A tyrosine on a helix, next to a beta strand, is the landmark of this binding site. It belongs to an Lrp/AsnC family transcriptional regulator from Mangrovicoccus, and the binder is a 72-residue miniprotein. All structures and effects on binding here are computational predictions, not experimental measurements.

The target sequence, possibly one domain of the protein: MQTDDTDRRLLRQLQAAPDLAIAELADRANVSAATARRRLERMRAAGLLRGPRAVIDWEALGYRVEVSLRIAIDKTVPGAFDLFLDEARKIPEVTEIQTFLGRVDLRLSVRARDMADYQRLYRDRILALPHMADIEALVRVATVFERESLPL

The starting binder: MSKIFEEILEGFLEGSSVVYPEEELDEIFDALIPAIDYLEEEYENPVFEIREIKHKNGYIQLDLELLNPKKR

In silico complex, binder last:
């Protein structure tokens, strides 16, 4: 998909203020609301614009444990990388997988409610992932006091 | 109180590392849970950080840290 100056003006405004109503976005990009809507819809359909995404305070919802896993894949096993990814994607507590071009290292972002929940997840799902040569975890556990200020 | 529990508590308070055979993984978690619970009673809004490193020699290293401690 090729973009023009109007498309780029819209993207610049959206990047600066992603919550803008379409009318205000259009005004800042100096186009009509109809033009802004049509151009954004076209960019979304082409896969150029892939947002918006909700940013959720998972700690406020009771997910106190945050884990960053660094995993090295056993490069002596053919197809190990793809086999690992297929299984890792099945774990709902894995919220993100980062891969590196030309390397066997991955990083998984994991969320759990508490350490007991993480222990179960680690034992039952993480250690069961195929073809790991090495694993390093950075675990962060926070209090739920911030949730007490939210009406839920 | 187990020896692992006391070492983990001390490790959080000092910001130090502990090392155990990987066969003790369940005992490590069994000690981590009550150590965190104990420190949550002693500190306001504690934040715990645990770096777990599995060494090829069959040991697990835990780097333990209690962030921004504010005693109750």
């Amino acid at each position: 998909m090729q973009t023009d100056d109007t498309d780029r003006r819209l993207l610049r405004q959206l990047q600066a203020a992603p919550d803008l109503a379409i009318a205000e976005l259009a005004d800042r990009a100096n186009v009509s609301a109809a033009t802004a809507r049509r151009r954004l819809e076209r960019m979304r359909a082409a896969g150029l614009l892939r947002g918006p995404r909700a940013v959720i305070d998972w700690e406020a919802l009771g997910y106190r444990v945050e884990v960053s896993l660094r995993i090295a894949i056993d490069k002596t096993v053919p197809g190990a990388f793809d086999l690992f990814l297929d299984e890792a994607r099945k774990i709902p507590e894995v919220t993100e997988i980062q891969t590196f071009l030309g390397r066997v290292d991955l990083r998984l972002s994991v969320r759990a409610r508490d350490m007991a929940d993480y222990q179960r997840l680690y034992r039952d799902r993480i250690l069961a992932l195929p073809h790991m040569a090495d694993i390093e975890a950075l675990v962060r556990v926070a209090t739920v006091f911030e949730r007490e200020s939210l009406p839920l | 109180m187990s020896k692992i529990f006391e070492e983990i508590l001390e490790g959080f308070l000092e910001g130090s590392s502990v090392v155990y055979p990987e066969e003790e993984l369940d005992e490590i978690f069994d000690a981590l849970i009550p150590a965190i619970d104990y420190l949550e009673e002693e500190y306001e809004n504690p934040v715990f950080e645990i770096r777990e490193i599995k060494h090829k020699n069959g040991y697990i290293q835990l780097d333990l840290e209690l962030l921004n401690p504010k005693k109750r």

The binder's second helix lies across the target helix that carries Met115 and Tyr122. Its second strand pairs with a target strand through backbone hydrogen bonds to Ala137, Val139 and Val141. Each variant edits the binder and is compared with the best design so far, which is initially the starting sequence.

The first edit, Leu25Phe, replaces a helix residue that rests against the target's Tyr122. The variant scores below the starting design. Phenylalanine still touches the tyrosine, but the binder's Glu52 loses its hydrogen bond to it, so the larger ring may disturb the fit nearby.

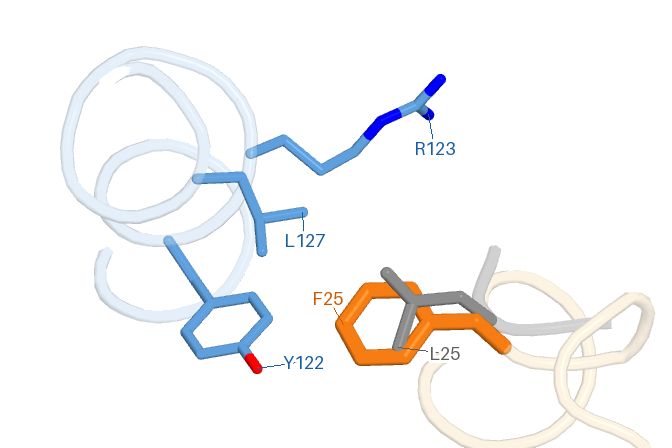
Leu25Phe near the target's Tyr122, Arg123 and Leu127, with the old side chain in gray, the new one in orange and target residues in blue. Only one of the repeated predictions is pictured each time, with dashes for its possible hydrogen bonds; the discussion ignores those that don't recur across predictions.

Asn45Ser shortens a loop residue that only grazes the target's Thr143 and Phe145. Computed binding is essentially unchanged, and the edit is not kept. Serine still brushes Thr143, and so marginal a contact probably leaves little to lose.

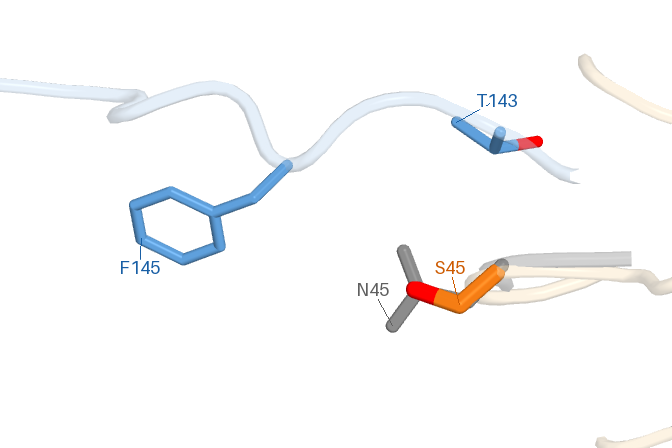
Asn45Ser beside the target's Thr143 and Phe145.

Ile33Lys changes a helix residue that sits against the target's Met115 and Ala116. Computed binding goes down sharply, and the model no longer places the binder with confidence. Those target side chains are nonpolar, so they likely offer nothing to compensate a charge brought in among them.

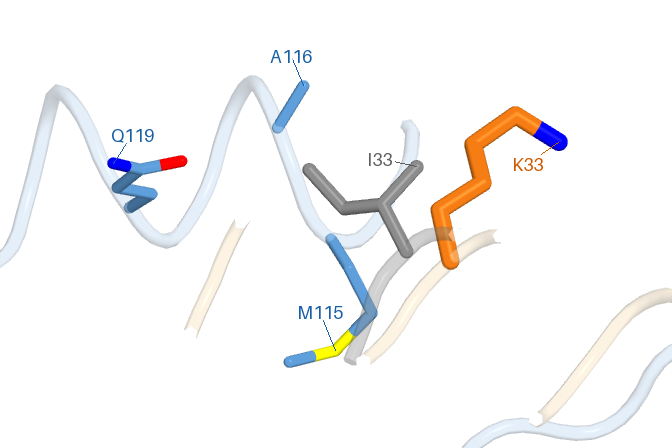
Ile33Lys with the target's Met115, Ala116 and Gln119.

Phe29Ile comes together with Glu49Leu. The phenylalanine nestles among the target's Met115, Tyr118, Gln119 and Tyr122, while the glutamate lies against its Leu138. This variant scores far below the starting design and has no reliable binding mode. Isoleucine may be too short to cover what the ring covers, though either edit could be responsible.

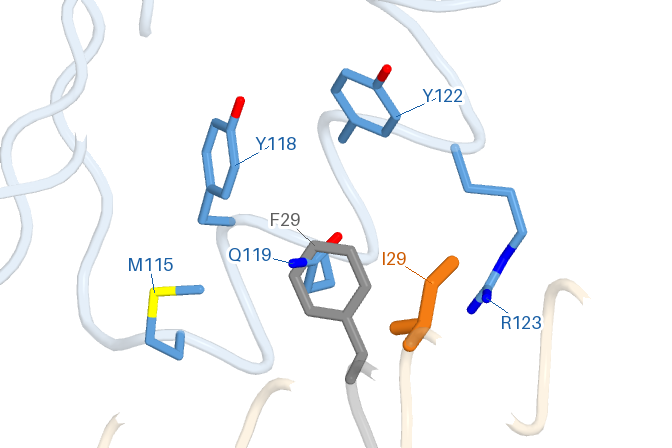
Phe29Ile among the target's Met115, Tyr118, Gln119, Tyr122 and Arg123.

Phe29Glu alters the same ring, this time with Phe48Leu, at a strand residue that touches the target's Val141 and hydrogen bonds to its backbone. The pair is predicted to be very damaging, leaving the binder's position uncertain. A carboxylate probably suits the largely nonpolar surroundings of position 29 poorly, but the leucine's share is unknown.

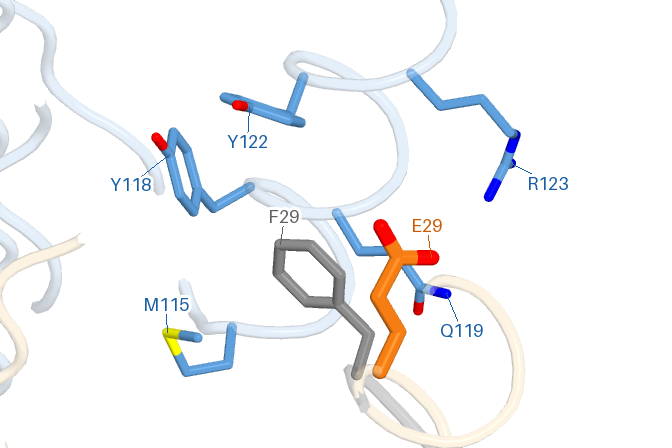
Phe29Glu, laid onto the earlier design's pose, with the target's Met115, Tyr118, Gln119 and Tyr122.

Ile50Trp enlarges a strand residue whose backbone pairs with the target's Val139. The result scores below the starting design. Tryptophan preserves the pairing and reaches the target's Met115, Val139 and Val141, while the binder's Leu32 and Val47 also gain contacts. However, the binder's Glu52 moves its hydrogen bond from the target's Tyr122 to Tyr118. The bulky ring may be shifting the interface, and the extra contact brings no predicted benefit.

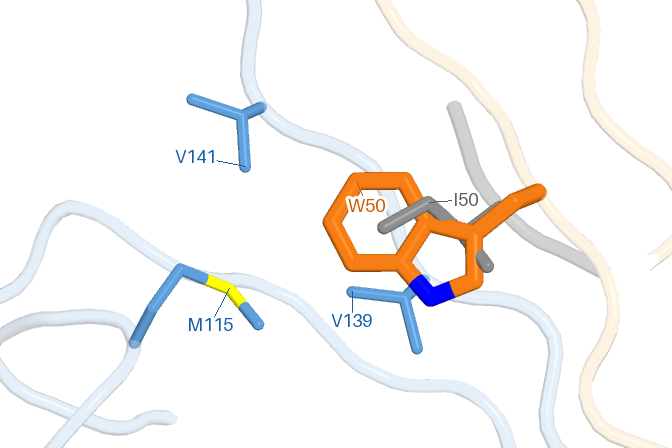
Ile50Trp beside the target's Met115, Val139 and Val141.

Phe29Asn, on its own, swaps the ring between the target's Met115 and Tyr122 for a small amide. Computed binding drops steeply, and no dependable arrangement of the complex emerges. Here the loss belongs to position 29 alone, which suggests that this patch needs a broad hydrophobic side chain.

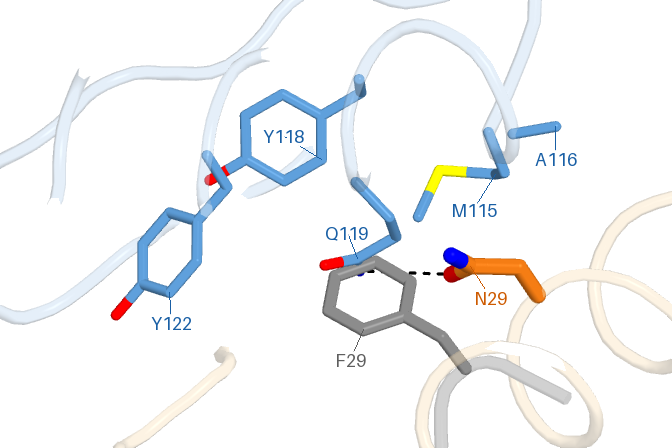
Phe29Asn with the target's Met115, Ala116, Tyr118, Gln119 and Tyr122.

Glu52Trp and Ile53Val change neighbors on the strand. Glu52 hydrogen bonds to the target's Tyr122 and pairs with the backbone of Ala137, and Ile53 leans on the target's Glu136. The variant scores above the starting design and becomes the best design so far. Tryptophan keeps those hydrogen bonds and adds packing against Tyr122 and Ala137, while valine stays on Glu136. The binder's Ile50 now presses on the target's Val139, and its Lys54 extends the backbone pairing to the target's Ile135. An indole can both donate a hydrogen bond and cover nonpolar surface, a plausible source of the gain, though the edits arrive together.

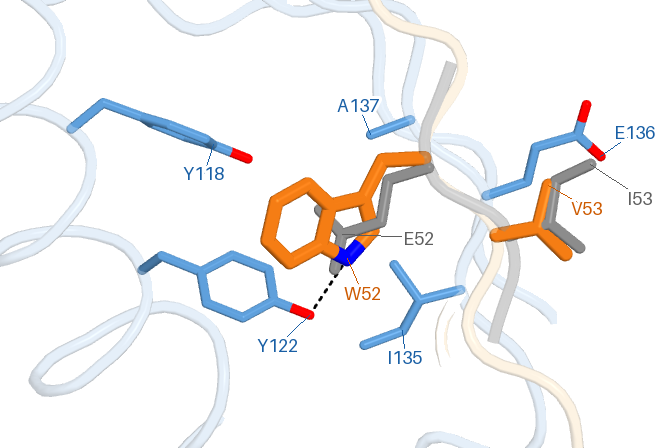
Glu52Trp and Ile53Val near the target's Tyr118, Tyr122, Ile135, Glu136 and Ala137.

On that background, Asn45Glu and His55Arg alter the loops at either end of the strand. Asn45 skims the target's Thr143 and Phe145, and His55 has no lasting contact with the target. Computed binding goes up, and both edits are carried forward. Glu45 barely meets Thr143, whereas Arg55 lies against the target's Asp134 and forms a salt bridge with its Glu136. A positive charge beside these acids seems the likelier explanation, although small packing changes elsewhere accompany it and neither edit is tested alone.

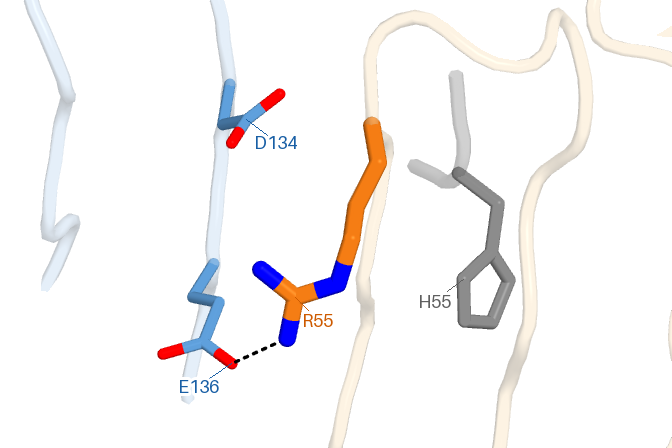
His55Arg with the target's Asp134 and Glu136.

Pro34Glu replaces a proline in the binder's second helix that makes no steady contact with the target. The edit is predicted to be advantageous and joins the best design so far. Glutamate does not engage the target either. The binder's Phe48 regains packing on the target's Val141, lost in the previous step, while a few other contacts fade. The contacts do not explain the gain, but removing a proline may steady the helix that presents Phe29 and Ile33.

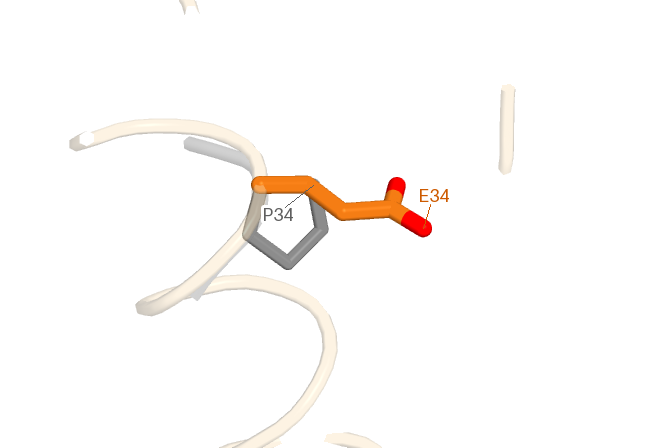
Pro34Glu, with no target residue close enough to be drawn.

Glu24Asn changes a loop residue with no regular target contact, and Val53Ile restores the original side chain against the target's Glu136. The pair is predicted to be tolerated, with no clear gain, so the best design so far stands. Asn24 stays clear of the target, and isoleucine touches Glu136 as valine does. This hints that tryptophan supplied the earlier improvement at positions 52 and 53.

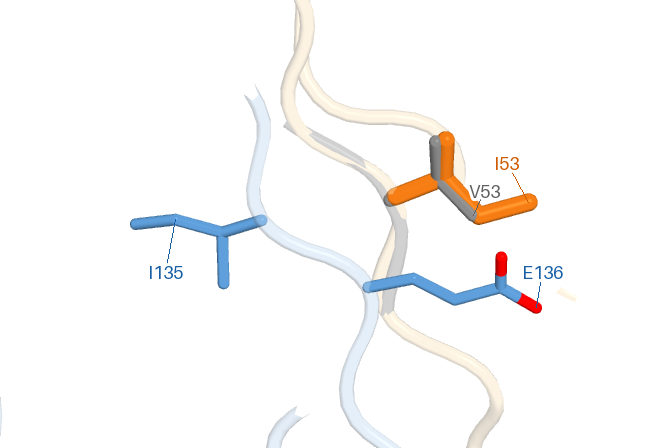
Val53Ile beside the target's Ile135 and Glu136.

Ile33Arg and Glu40Lys put positive charges on the helix. Ile33 covers the target's Met115 and Ala116, and Glu40 forms a salt bridge with its Arg64. This variant scores far below the best design so far, with no convincing placement on the target. Arginine at 33 echoes the earlier lysine, and Lys40 would face a like charge, so both edits could contribute.

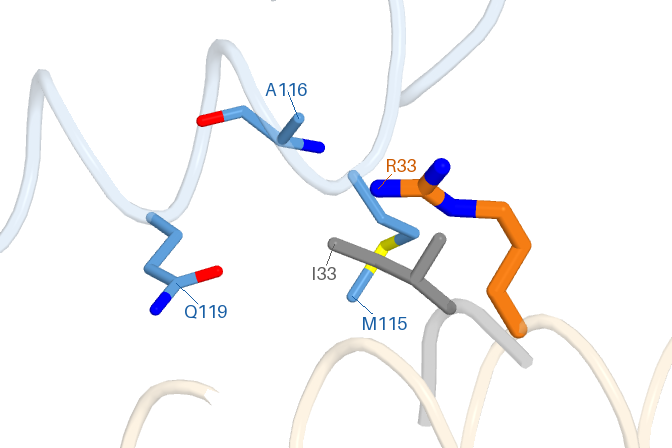
Ile33Arg with the target's Met115, Ala116 and Gln119.

Phe29Gln is combined with Ile50Leu. The ring lies against the target helix around Tyr118, and Ile50 now both pairs with and packs against the target's Val139. Computed binding goes down a long way, and the modelled complex becomes unreliable. Glutamine fits the pattern of other replacements at 29, so little can be concluded about leucine at 50.

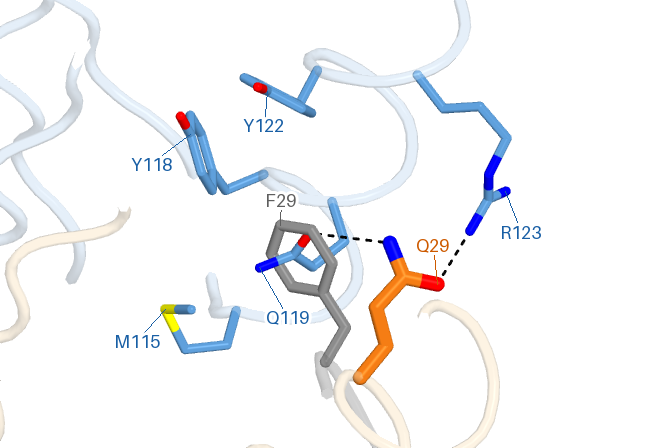
Phe29Gln among the target's Met115, Tyr118, Gln119, Tyr122 and Arg123.

Val47Lys and Lys56Arg change residues that touch the target's Arg140 and Ala133, respectively. The variant scores about level with the best design so far and is set aside. Arg56 keeps the Ala133 contact and adds a salt bridge to the target's Asp74, while Lys47 leaves Arg140 and only grazes Val141. A gain and a loss may cancel, or both positions may matter little.

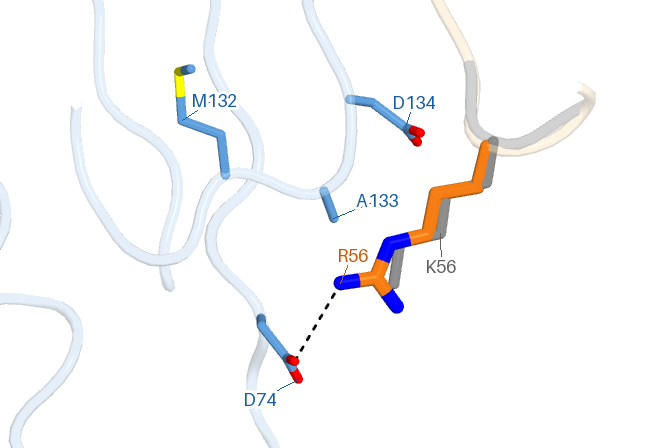
Lys56Arg near the target's Asp74, Met132, Ala133 and Asp134.

Phe29Asn returns alongside Phe48Asp, replacing both the ring on the target's Tyr118 and Tyr122 and the ring on its Val141. Together they are predicted to be severely damaging, and the binder finds no well-defined position. Asn29 alone had a similar effect on the starting design, so this says little about aspartate at 48.

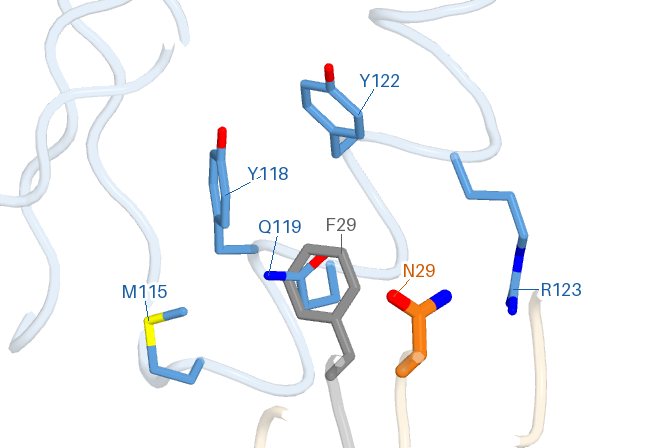
Phe29Asn with the target's Met115, Tyr118, Gln119, Tyr122 and Arg123.

Ile50Asp puts an acid where isoleucine packs against the target's Val139 and bonds to its backbone. Computed binding falls heavily, and the model cannot settle on a complex. Aspartate is a poor strand former and would bring charge into a nonpolar patch. Taken with the tryptophan result, this suggests that the position prefers a hydrophobic residue of moderate size.

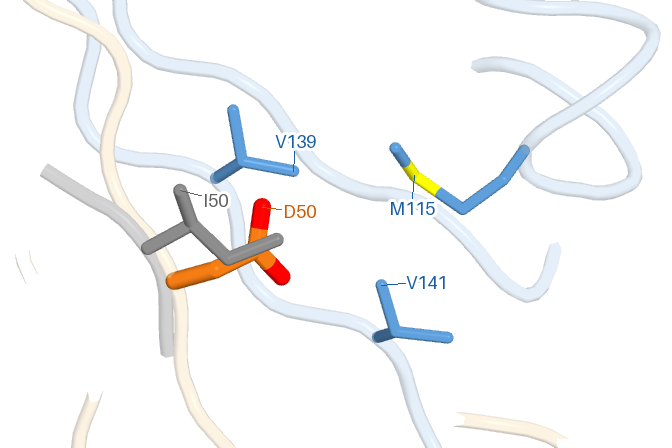
Ile50Asp, laid onto the earlier design's pose, beside the target's Met115, Val139 and Val141.

Leu25Trp and Phe48Gln replace the leucine on the target's Tyr122 and the phenylalanine on its Val141. The variant scores far below the best design so far. Trp25 spreads across the target's Tyr122, Arg123 and Leu127, and Gln48 retains both the backbone bond and the contact with Val141. Yet the binder's Pro46 loses its hold on the target's Thr143, and Trp52 no longer packs on the target's Ala137. Extra bulk at 25, as with phenylalanine, or a polar residue at 48 could be unsettling the strand.

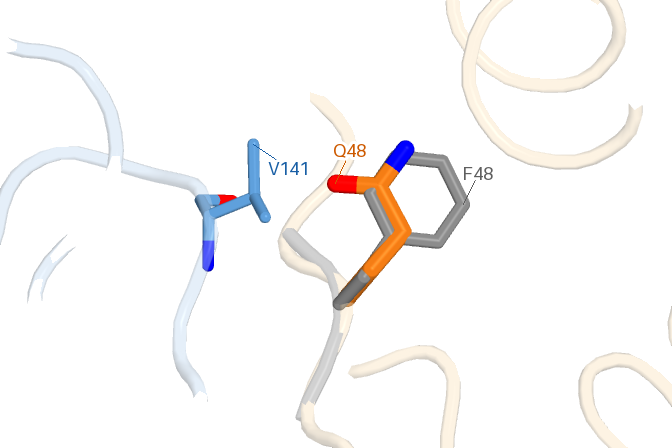
Phe48Gln beside the target's Val141.

Phe29Ala trims the ring that contacts the target's Met115, Tyr118, Gln119 and Tyr122 to a methyl group. Computed binding goes down drastically, with no trustworthy fit to the target. Alanine is nonpolar and favors helices, so the loss points to the missing bulk of the ring itself.

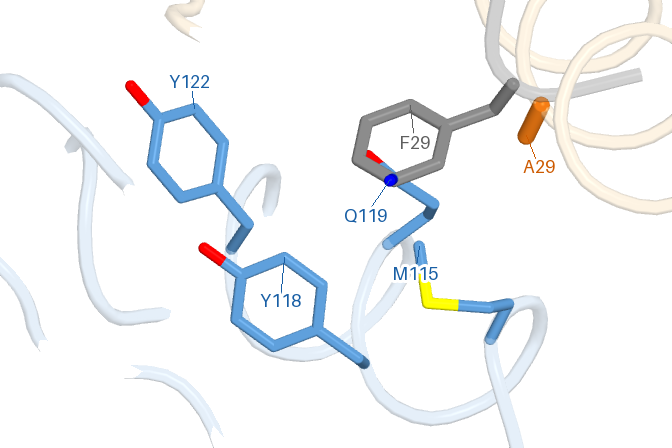
Phe29Ala with the target's Met115, Tyr118, Gln119 and Tyr122.

The best design overall carries Pro34Glu, Asn45Glu, Glu52Trp, Ile53Val and His55Arg. It scores far above the starting design, and its interface is predicted with confidence.

Its sequence: MSKIFEEILEGFLEGSSVVYPEEELDEIFDALIEAIDYLEEEYEEPVFEIRWVKRKNGYIQLDLELLNPKKR

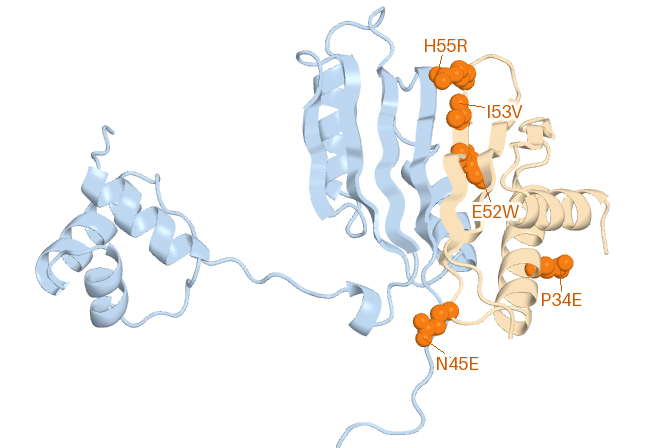
The final complex, with the target in pale blue, the binder in pale orange and side chains that differ from the start as orange spheres.

The predictions favor a binder that covers the target's helix with hydrophobic side chains while pairing with its strand from Ile135 to Val141. On the binder's helix, that means phenylalanine at 29 among the target's Met115, Tyr118, Gln119 and Tyr122, isoleucine at 33 on Met115 and Ala116, and leucine at 25 in preference to a larger ring. On the binder's strand, the favored residues are isoleucine at 50 against the target's Val139 and tryptophan at 52 against its Tyr122 and Ala137. Phe48 is worth retaining, though it is never edited alone.

Charge appears to belong around the rim. In the final model, the binder's Asp26 and Glu40 pair with the target's Arg123 and Arg64, while its Arg51 and Arg55 pair with the target's Glu136 and Asp134. Away from the interface, glutamate is favored over proline at binder position 34. The changes the predictions warn against are small or polar residues at 29, positive charge at 33, an acid at 50, and oversized side chains at 25 or 50, even when they touch more of the target.